# Mutating an antibody Fv against bacterial Cys-tRNA(Pro)/Cys-tRNA(Cys) deacylase

The starting design was an antibody Fv that sat with both chains against a patch of loops, helices and strands on bacterial Cys-tRNA(Pro)/Cys-tRNA(Cys) deacylase. However plausible, the structures and binding effects described here were predicted, not measured.

Target sequence: MVGRETRRYNASMSKSKHVSETPATQFLRRHKVEFGEHPYDYVDHGGTEESARQLGVDEHRVIKTLVMEDEHAKPLIVLMHGDRTVSTKNLARQTGAKRIEPCKPEVANRHSGFLVGGTSPFGTRKAMPVYVESSILDLDVIYLNGGRRGYLVSIDPKLLTGLLNAKSVQCASVD

Starting design: VH: EVQLVQSGAEVKKPGESLKISCKGSGYTFSKFVIGWVRQMPGKGLEWMGIIDPRDSETRYSPSFQGQVTISADKSISTAYLQWSSLKASDTAMYYCARVNPFFGNFYFWGQGTLVTVSS VL: DIQMTQSPSSLSASVGDRVTITCRASQSIKKKLNWYQQKPGKAPKLLIYAASVRQSGVPSRFSGSGSGTDFTLTISSLQPEDFATYYCQQGYGDPWTFGQGTKVEVK

Computed backbone of the complex, before any changes:
Amino acid sequence: MVGRETRRYNASMSKSKHVSETPATQFLRRHKVEFGEHPYDYVDHGGTEESARQLGVDEHRVIKTLVMEDEHAKPLIVLMHGDRTVSTKNLARQTGAKRIEPCKPEVANRHSGFLVGGTSPFGTRKAMPVYVESSILDLDVIYLNGGRRGYLVSIDPKLLTGLLNAKSVQCASVD
Amino acid sequence: EVQLVQSGAEVKKPGESLKISCKGSGYTFSKFVIGWVRQMPGKGLEWMGIIDPRDSETRYSPSFQGQVTISADKSISTAYLQWSSLKASDTAMYYCARVNPFFGNFYFWGQGTLVTVSS
Amino acid sequence: DIQMTQSPSSLSASVGDRVTITCRASQSIKKKLNWYQQKPGKAPKLLIYAASVRQSGVPSRFSGSGSGTDFTLTISSLQPEDFATYYCQQGYGDPWTFGQGTKVEVK
Repeated sequence: MVGRETRRYNASMSKSKHVSETPATQFLRRHKVEFGEHPYDYVDHGGTEESARQLGVDEHRVIKTLVMEDEHAKPLIVLMHGDRTVSTKNLARQTGAKRIEPCKPEVANRHSGFLVGGTSPFGTRKAMPVYVESSILDLDVIYLNGGRRGYLVSIDPKLLTGLLNAKSVQCASVD
Repeated sequence: EVQLVQSGAEVKKPGESLKISCKGSGYTFSKFVIGWVRQMPGKGLEWMGIIDPRDSETRYSPSFQGQVTISADKSISTAYLQWSSLKASDTAMYYCARVNPFFGNFYFWGQGTLVTVSS
Repeated sequence: DIQMTQSPSSLSASVGDRVTITCRASQSIKKKLNWYQQKPGKAPKLLIYAASVRQSGVPSRFSGSGSGTDFTLTISSLQPEDFATYYCQQGYGDPWTFGQGTKVEVK
């Protein structure tokens, strides 16, 4: 009757036993945020379409964390639905920038402290302004990169404004 | 593209052993938790247990602990449910499904295996 | 065990009707409530998770609400393919448990 395995899992079955903390998960835990952990098999160039497919979730709820820069090379973060693109013209207008462009991967890595494909808005190396596509805030669950490749976290998107001082923008495009 | 294909229907007598299978394809099998659900004839759904195929760590519902064995062979992308000695009350439909452990749900299901146990 | 009680056990409805099914947990399960649809001879299909989140590919006429102990599944305009049995299930406590089901039949 003394079961060795009964202490390994509970009914909610958390799968965090082999997952190291990241700066992103450390940030979330310091702020006492309840979040889900969703590991998957990372595929180069798979993007949010591939992670959504593997996890059986709607790509619209899988959020890209995009490190961008203004005309002065000052970095910023845009949070965007996986199945949408960023209208950089709309974003520049709403932020007061003359131009906004994506950072090159090595520049994005340096600013965020993460590798591209695992970039999280939580726990970045440098504080950066965060902008969130307004329709993301209408969702009840979203999935973001958890600070390493092959690892998403799920949260209530309404927490973004308090946790990150995120500013709401309307910059989604289907192109 | 993602598929869980279960082994065929079984007709057994009480006391016999049985091992039924659930083969996953179209994804990396070892990355995802598999669960088993029982549905007795004309009845609702019952959770039996889950397995993480990566390390074969299992979790059983108390009602099924010691009654069945859940296992997996990740080298052939297959999960198993087995009995050492079947009872007539084991007559049911058995489903495997992919499980999200955080939400506690069954988000992708096999087609089911009907097991009939009668004298 | 956390008992899940669905209401009603069955109902008759016509195409186009608004259908509401309730599910009550014997203790708080926060938002860890899932809804499934099952048609005769078929495996269940996940419709809603986290009480209100539609599973990928589920039509927008299905919606879920609730938190704690009281939860609702709503079909805003019933379609012919929606005649089925619906189950709630909690994924919070050990063991995970299902409601007894609600059969939605053609009037």

Numbering is sequential along each chain. Antibody residues are marked heavy or light, and unmarked residues belong to the target.

In CDR-H3, heavy F102 lay against F35 and G36, and heavy F103 against H38 and Y143. CDR-H1 met D41, while CDR-H2 covered M13 and formed salt bridges with K17. Light Y49 and light S52 hydrogen-bonded to Y143 and D140, respectively. Each trial was built on and compared with the current lead, initially this design.

## Trial 1: heavy K31H

Heavy K31H ranked far lower and was discarded. The CDR-H1 lysine had rested against D41, but the variant could not be placed reliably on the target. A rigid imidazole may have fitted this site less well than a flexible chain.

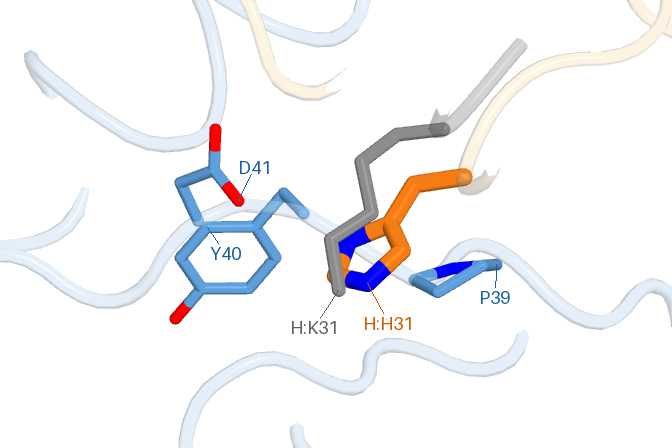
Heavy K31H is shown with the old side chain in gray, the new one in orange, and target residues P39, Y40 and D41 in blue. These views use one predicted model apiece and draw its polar contacts as dashes; some don't hold up in repeat predictions, and the text doesn't count them.

## Trial 2: heavy D52T with light Y49W, S52V and S56N

The calculation strongly disfavored heavy D52T combined with light Y49W, S52V and S56N, and the set was dropped. Heavy D52 had grazed K17, and light S56 had leaned on D58. Framework residue light Y49 and CDR-L2 residue light S52 both lost hydroxyls suited to their hydrogen bonds with Y143 and D140. That loss may have mattered, but no dependable pose emerged and no mutation was isolated.

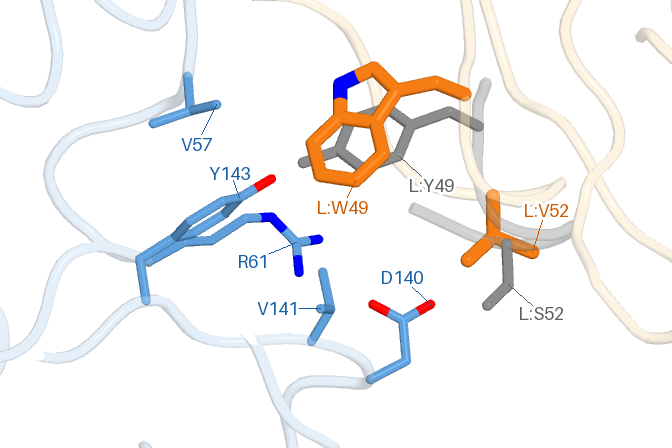
Light Y49W and S52V are shown with V57, R61, D140, V141 and Y143.

## Trial 3: heavy K31Q

Heavy K31Q ranked lower, so the starting design remained the current lead. Glutamine kept the packing against D41 and added a hydrogen bond to it. Elsewhere, heavy E57 gained a hydrogen bond to S14, and light D94 reached S12. These added contacts did not explain the decline.

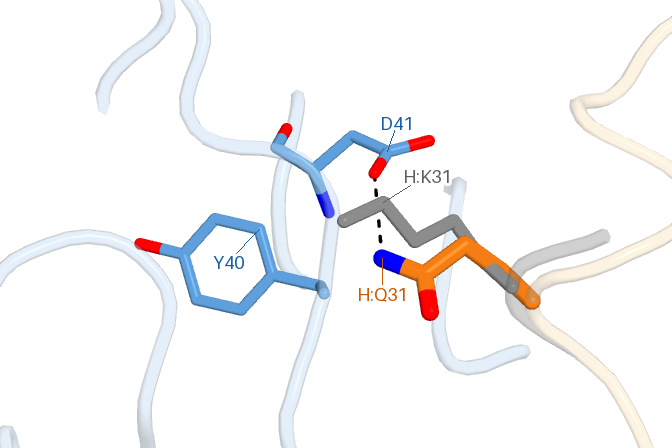
Heavy K31Q is shown beside Y40 and D41.

## Trial 4: heavy N100L

Heavy N100L ranked higher and became the current lead. The CDR-H3 asparagine had only brushed H38, whereas leucine packed against this strand residue, plausibly giving its ring a better nonpolar surface to rest on. Heavy V33 also gained contact with M13 and heavy Y107 with L55, while light K32 formed a salt bridge with E34. Heavy E57 lost its packing and salt bridge with K17. The benefit may therefore have come partly from a wider adjustment of the interface.

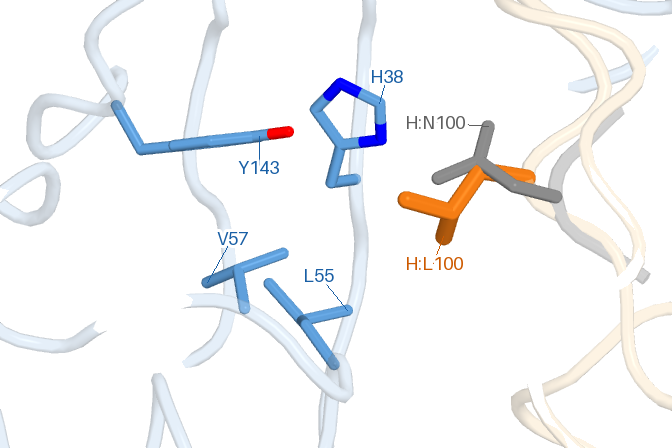
Heavy N100L is shown among H38, L55, V57 and Y143.

## Trial 5: light D94I

Light D94I left the ranking essentially unchanged and was not kept. In the current lead, this CDR-L3 aspartate lay against Y9. Isoleucine only skimmed A11, and heavy V33 lost contact with M13, suggesting that neither of the former contacts was decisive.

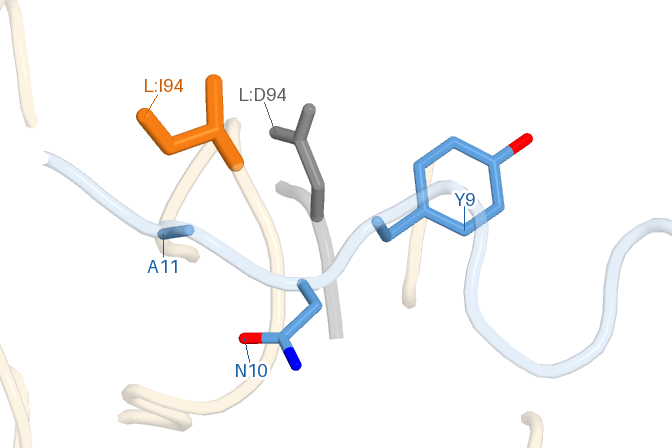
Light D94I is shown with Y9, N10 and A11.

## Trial 6: heavy D55E

Heavy D55E was disfavored by the calculation and set aside. The CDR-H2 aspartate made only marginal contact with K17 in the current lead, and glutamate found no lasting partner. Nearby heavy D52 lost its salt bridge with K17, although D41 gained a backbone hydrogen bond from heavy T28 and a salt bridge from heavy K31. With charge unchanged, the extra length may have unsettled the acidic cluster facing K17.

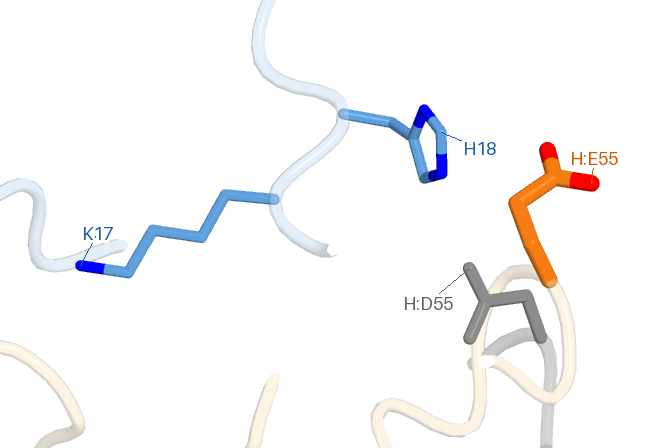
Heavy D55E is shown with K17 and H18.

## Trial 7: heavy T28W with light Y49F, G93T and D94L

Together, heavy T28W and light Y49F, G93T and D94L ranked far lower, and the current lead stood. Heavy T28 had packed against and hydrogen-bonded to D41, light Y49 had bonded to Y143, and light D94 had touched Y9. Light G93 had no regular partner. The variant's placement was uncertain. Added bulk beside D41 or loss of the tyrosine hydroxyl could have contributed, but the effects could not be separated.

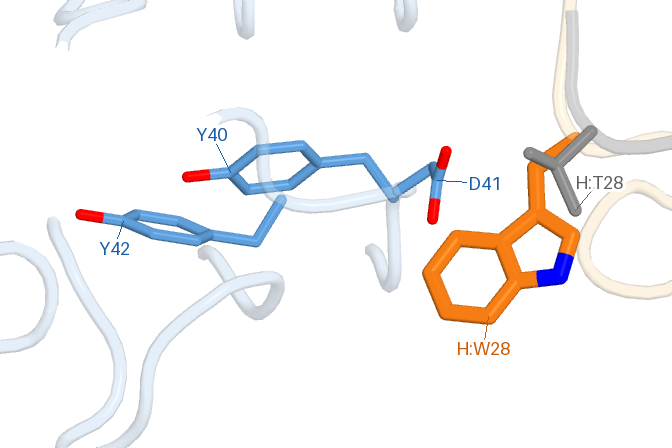
Heavy T28W is shown with Y40, D41 and Y42, with the variant laid onto the earlier design's pose.

## Trial 8: heavy F102V

The calculation strongly disfavored heavy F102V, which was rejected. The CDR-H3 phenylalanine had spanned E34, F35 and G36, where a loop entered a strand. Valine yielded no convincing complex, perhaps because a small branched side chain could not replace the broad ring.

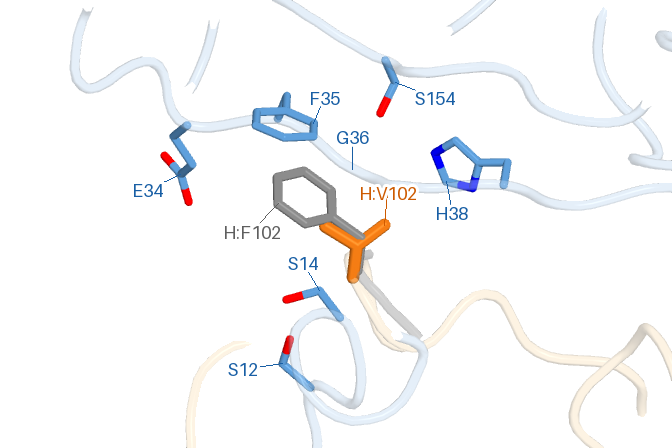
Heavy F102V is overlaid on the earlier design's pose, with target residues including E34, F35, G36 and H38.

## Trial 9: heavy F102L

Heavy F102L also ranked far lower, and phenylalanine stayed. No reliable pose replaced the ring's packing across E34 to G36. Because leucine is larger than valine and still hydrophobic, the result suggested that this site needed a flat or aromatic surface as well.

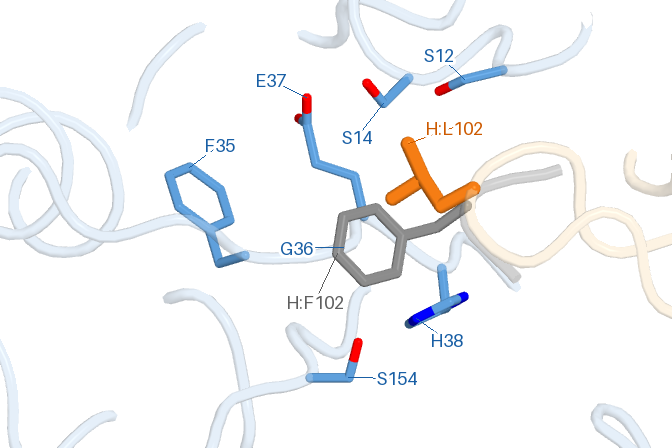
Heavy F102L is overlaid on the earlier design's pose, with target residues including F35, G36, E37 and H38.

## Trial 10: heavy K31L

Heavy K31L was favored by the calculation and joined heavy N100L in the current lead. Leucine packed against Y40 and D41, just as lysine had, so the contacts alone did not explain the gain. Since histidine and glutamine had ranked lower, albeit in the starting design, the site may have preferred aliphatic packing. Leucine could supply that without the cost of partly burying a polar group.

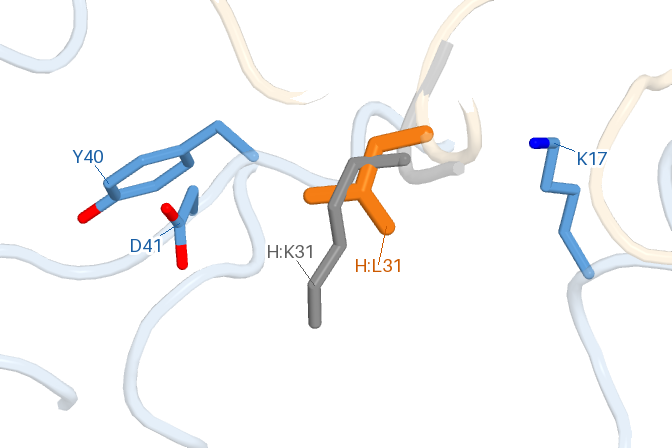
Heavy K31L is shown with K17, Y40 and D41.

## Trial 11: heavy T28R and R54E with light V53A and D94L

The combination of heavy T28R and R54E with light V53A and D94L ranked higher, and all four mutations were carried forward. Heavy R28 still packed against D41 but replaced threonine's hydrogen bond with a salt bridge. In CDR-H2, heavy E54 reached H18, where arginine had made no stable contact. Light A53 traded valine's packing against R61 and V141 for a backbone hydrogen bond to D140. Light L94 settled against S12, whereas the aspartate had by then only grazed E5 and Y9.

Heavy L31 also gained a backbone hydrogen bond to K15, and heavy D52 gained a salt bridge with K15 and a hydrogen bond to H18. Better charge matching, at acidic D41 and along the basic stretch around K15 and K17, was a plausible explanation, but no single mutation could be credited.

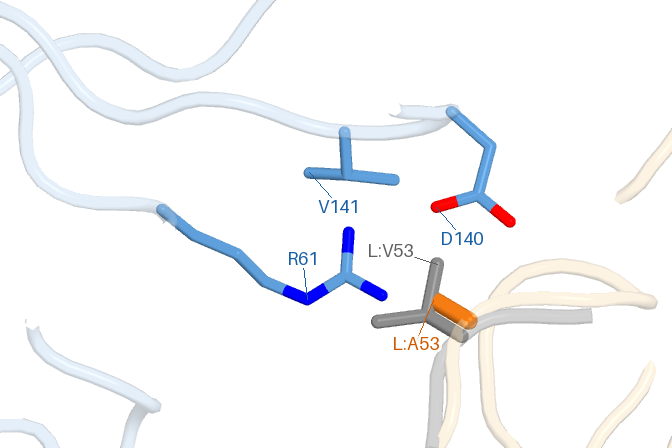
Light V53A is shown with R61, D140 and V141.

## Trial 12: heavy S30T

Heavy S30T ranked about level with the current lead and was not adopted. The CDR-H1 serine had scarcely reached K15, while threonine made a backbone hydrogen bond to it. Heavy D52 added packing against K15, but heavy L31 lost its own backbone bond there, so one bond appeared to substitute for another.

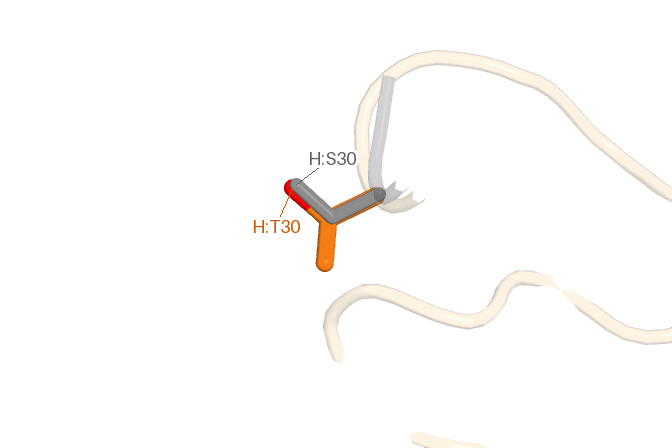
Heavy S30T is shown with no target residue close enough to be drawn.

## Trial 13: light Y92R

The calculation neither favored nor disfavored light Y92R, and tyrosine was retained. This CDR-L3 residue had brushed N10, and arginine brushed both N10 and E34. The new charge formed no salt bridge, consistent with a peripheral position.

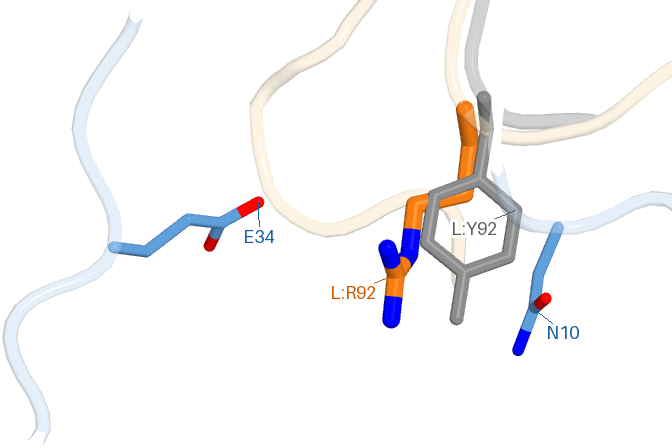
Light Y92R is shown with N10 and E34.

## Trial 14: heavy L100N

The reversion heavy L100N made little difference to the ranking, so leucine stayed. Asparagine hydrogen-bonded to H38 in place of leucine's packing. Heavy F108 gained contact with G56, and heavy F103 lost contact with S154. Leucine's earlier advantage thus seemed to depend on context, since asparagine now made a bond it had lacked at the start.

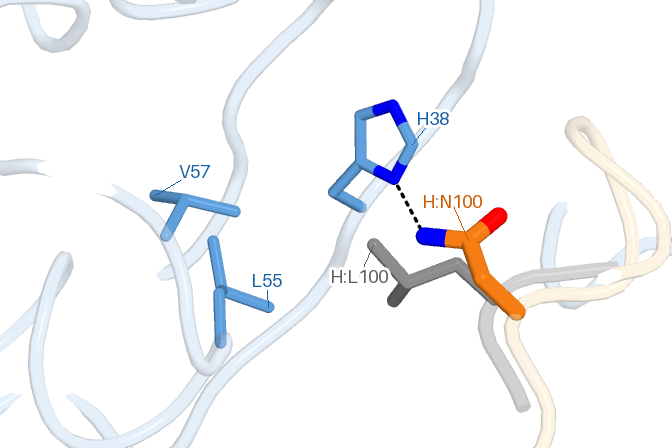
Heavy L100N is shown with H38, L55 and V57.

## Trial 15: heavy F102M

Heavy F102M ranked far lower and was discarded. Phenylalanine had still covered E34, F35 and G36, whereas the methionine variant had no well-defined placement. A long, flexible hydrophobe apparently could not stand in for the ring either.

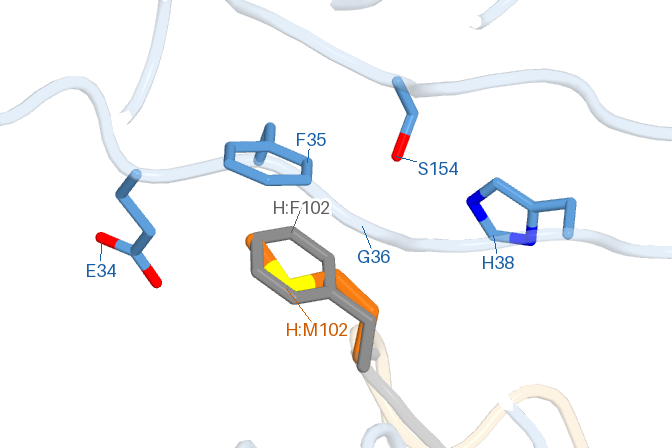
Heavy F102M is shown with E34, F35, G36, H38 and S154.

## Heavy T28R, K31L, R54E and N100L with light V53A and D94L

The best design was the current lead from trial 11. It ranked far higher than the start, and its interface was predicted with confidence.

Final design: VH: EVQLVQSGAEVKKPGESLKISCKGSGYRFSLFVIGWVRQMPGKGLEWMGIIDPEDSETRYSPSFQGQVTISADKSISTAYLQWSSLKASDTAMYYCARVLPFFGNFYFWGQGTLVTVSS VL: DIQMTQSPSSLSASVGDRVTITCRASQSIKKKLNWYQQKPGKAPKLLIYAASARQSGVPSRFSGSGSGTDFTLTISSLQPEDFATYYCQQGYGLPWTFGQGTKVEVK

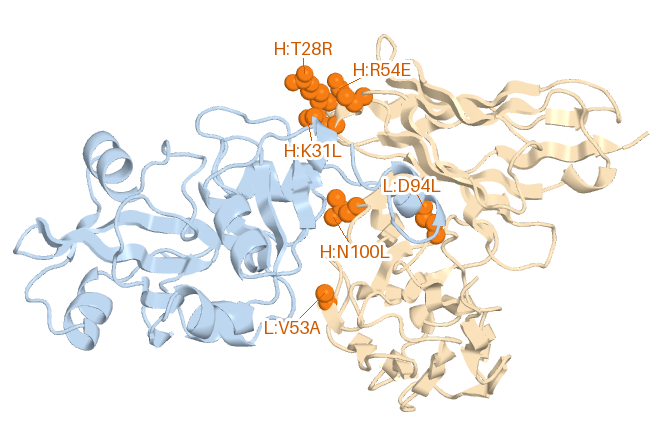
The whole final complex is shown with the target in pale blue, the binder in pale orange and side chains that differ from the start as orange spheres.

## What the predictions favored

The clearest preference was for phenylalanine at heavy 102, lying across E34 to G36. Beside it, heavy F103 covered H38, V141, Y143 and S154, although it was never varied. Leucine was favored at heavy 31 against Y40 and D41, while heavy 100 ultimately accepted either leucine packing or an asparagine hydrogen bond at H38.

The best model also paired heavy R28 with D41 and set acidic heavy D52, E54, D55 and E57 against K15, K17 and H18. Light Y49 hydrogen-bonded to Y143, and light S52 and A53 to D140. Support for most of these came from modelled contacts or grouped mutations, leaving their individual value uncertain. The single mutations tried at heavy 30, light 92 and light 94 changed little.

The predictions argued against valine, leucine or methionine at heavy 102, histidine or glutamine at heavy 31, and lengthening heavy D55 to glutamate. More tentatively, they favored leaving light Y49 intact, since both combinations that replaced it ranked far lower.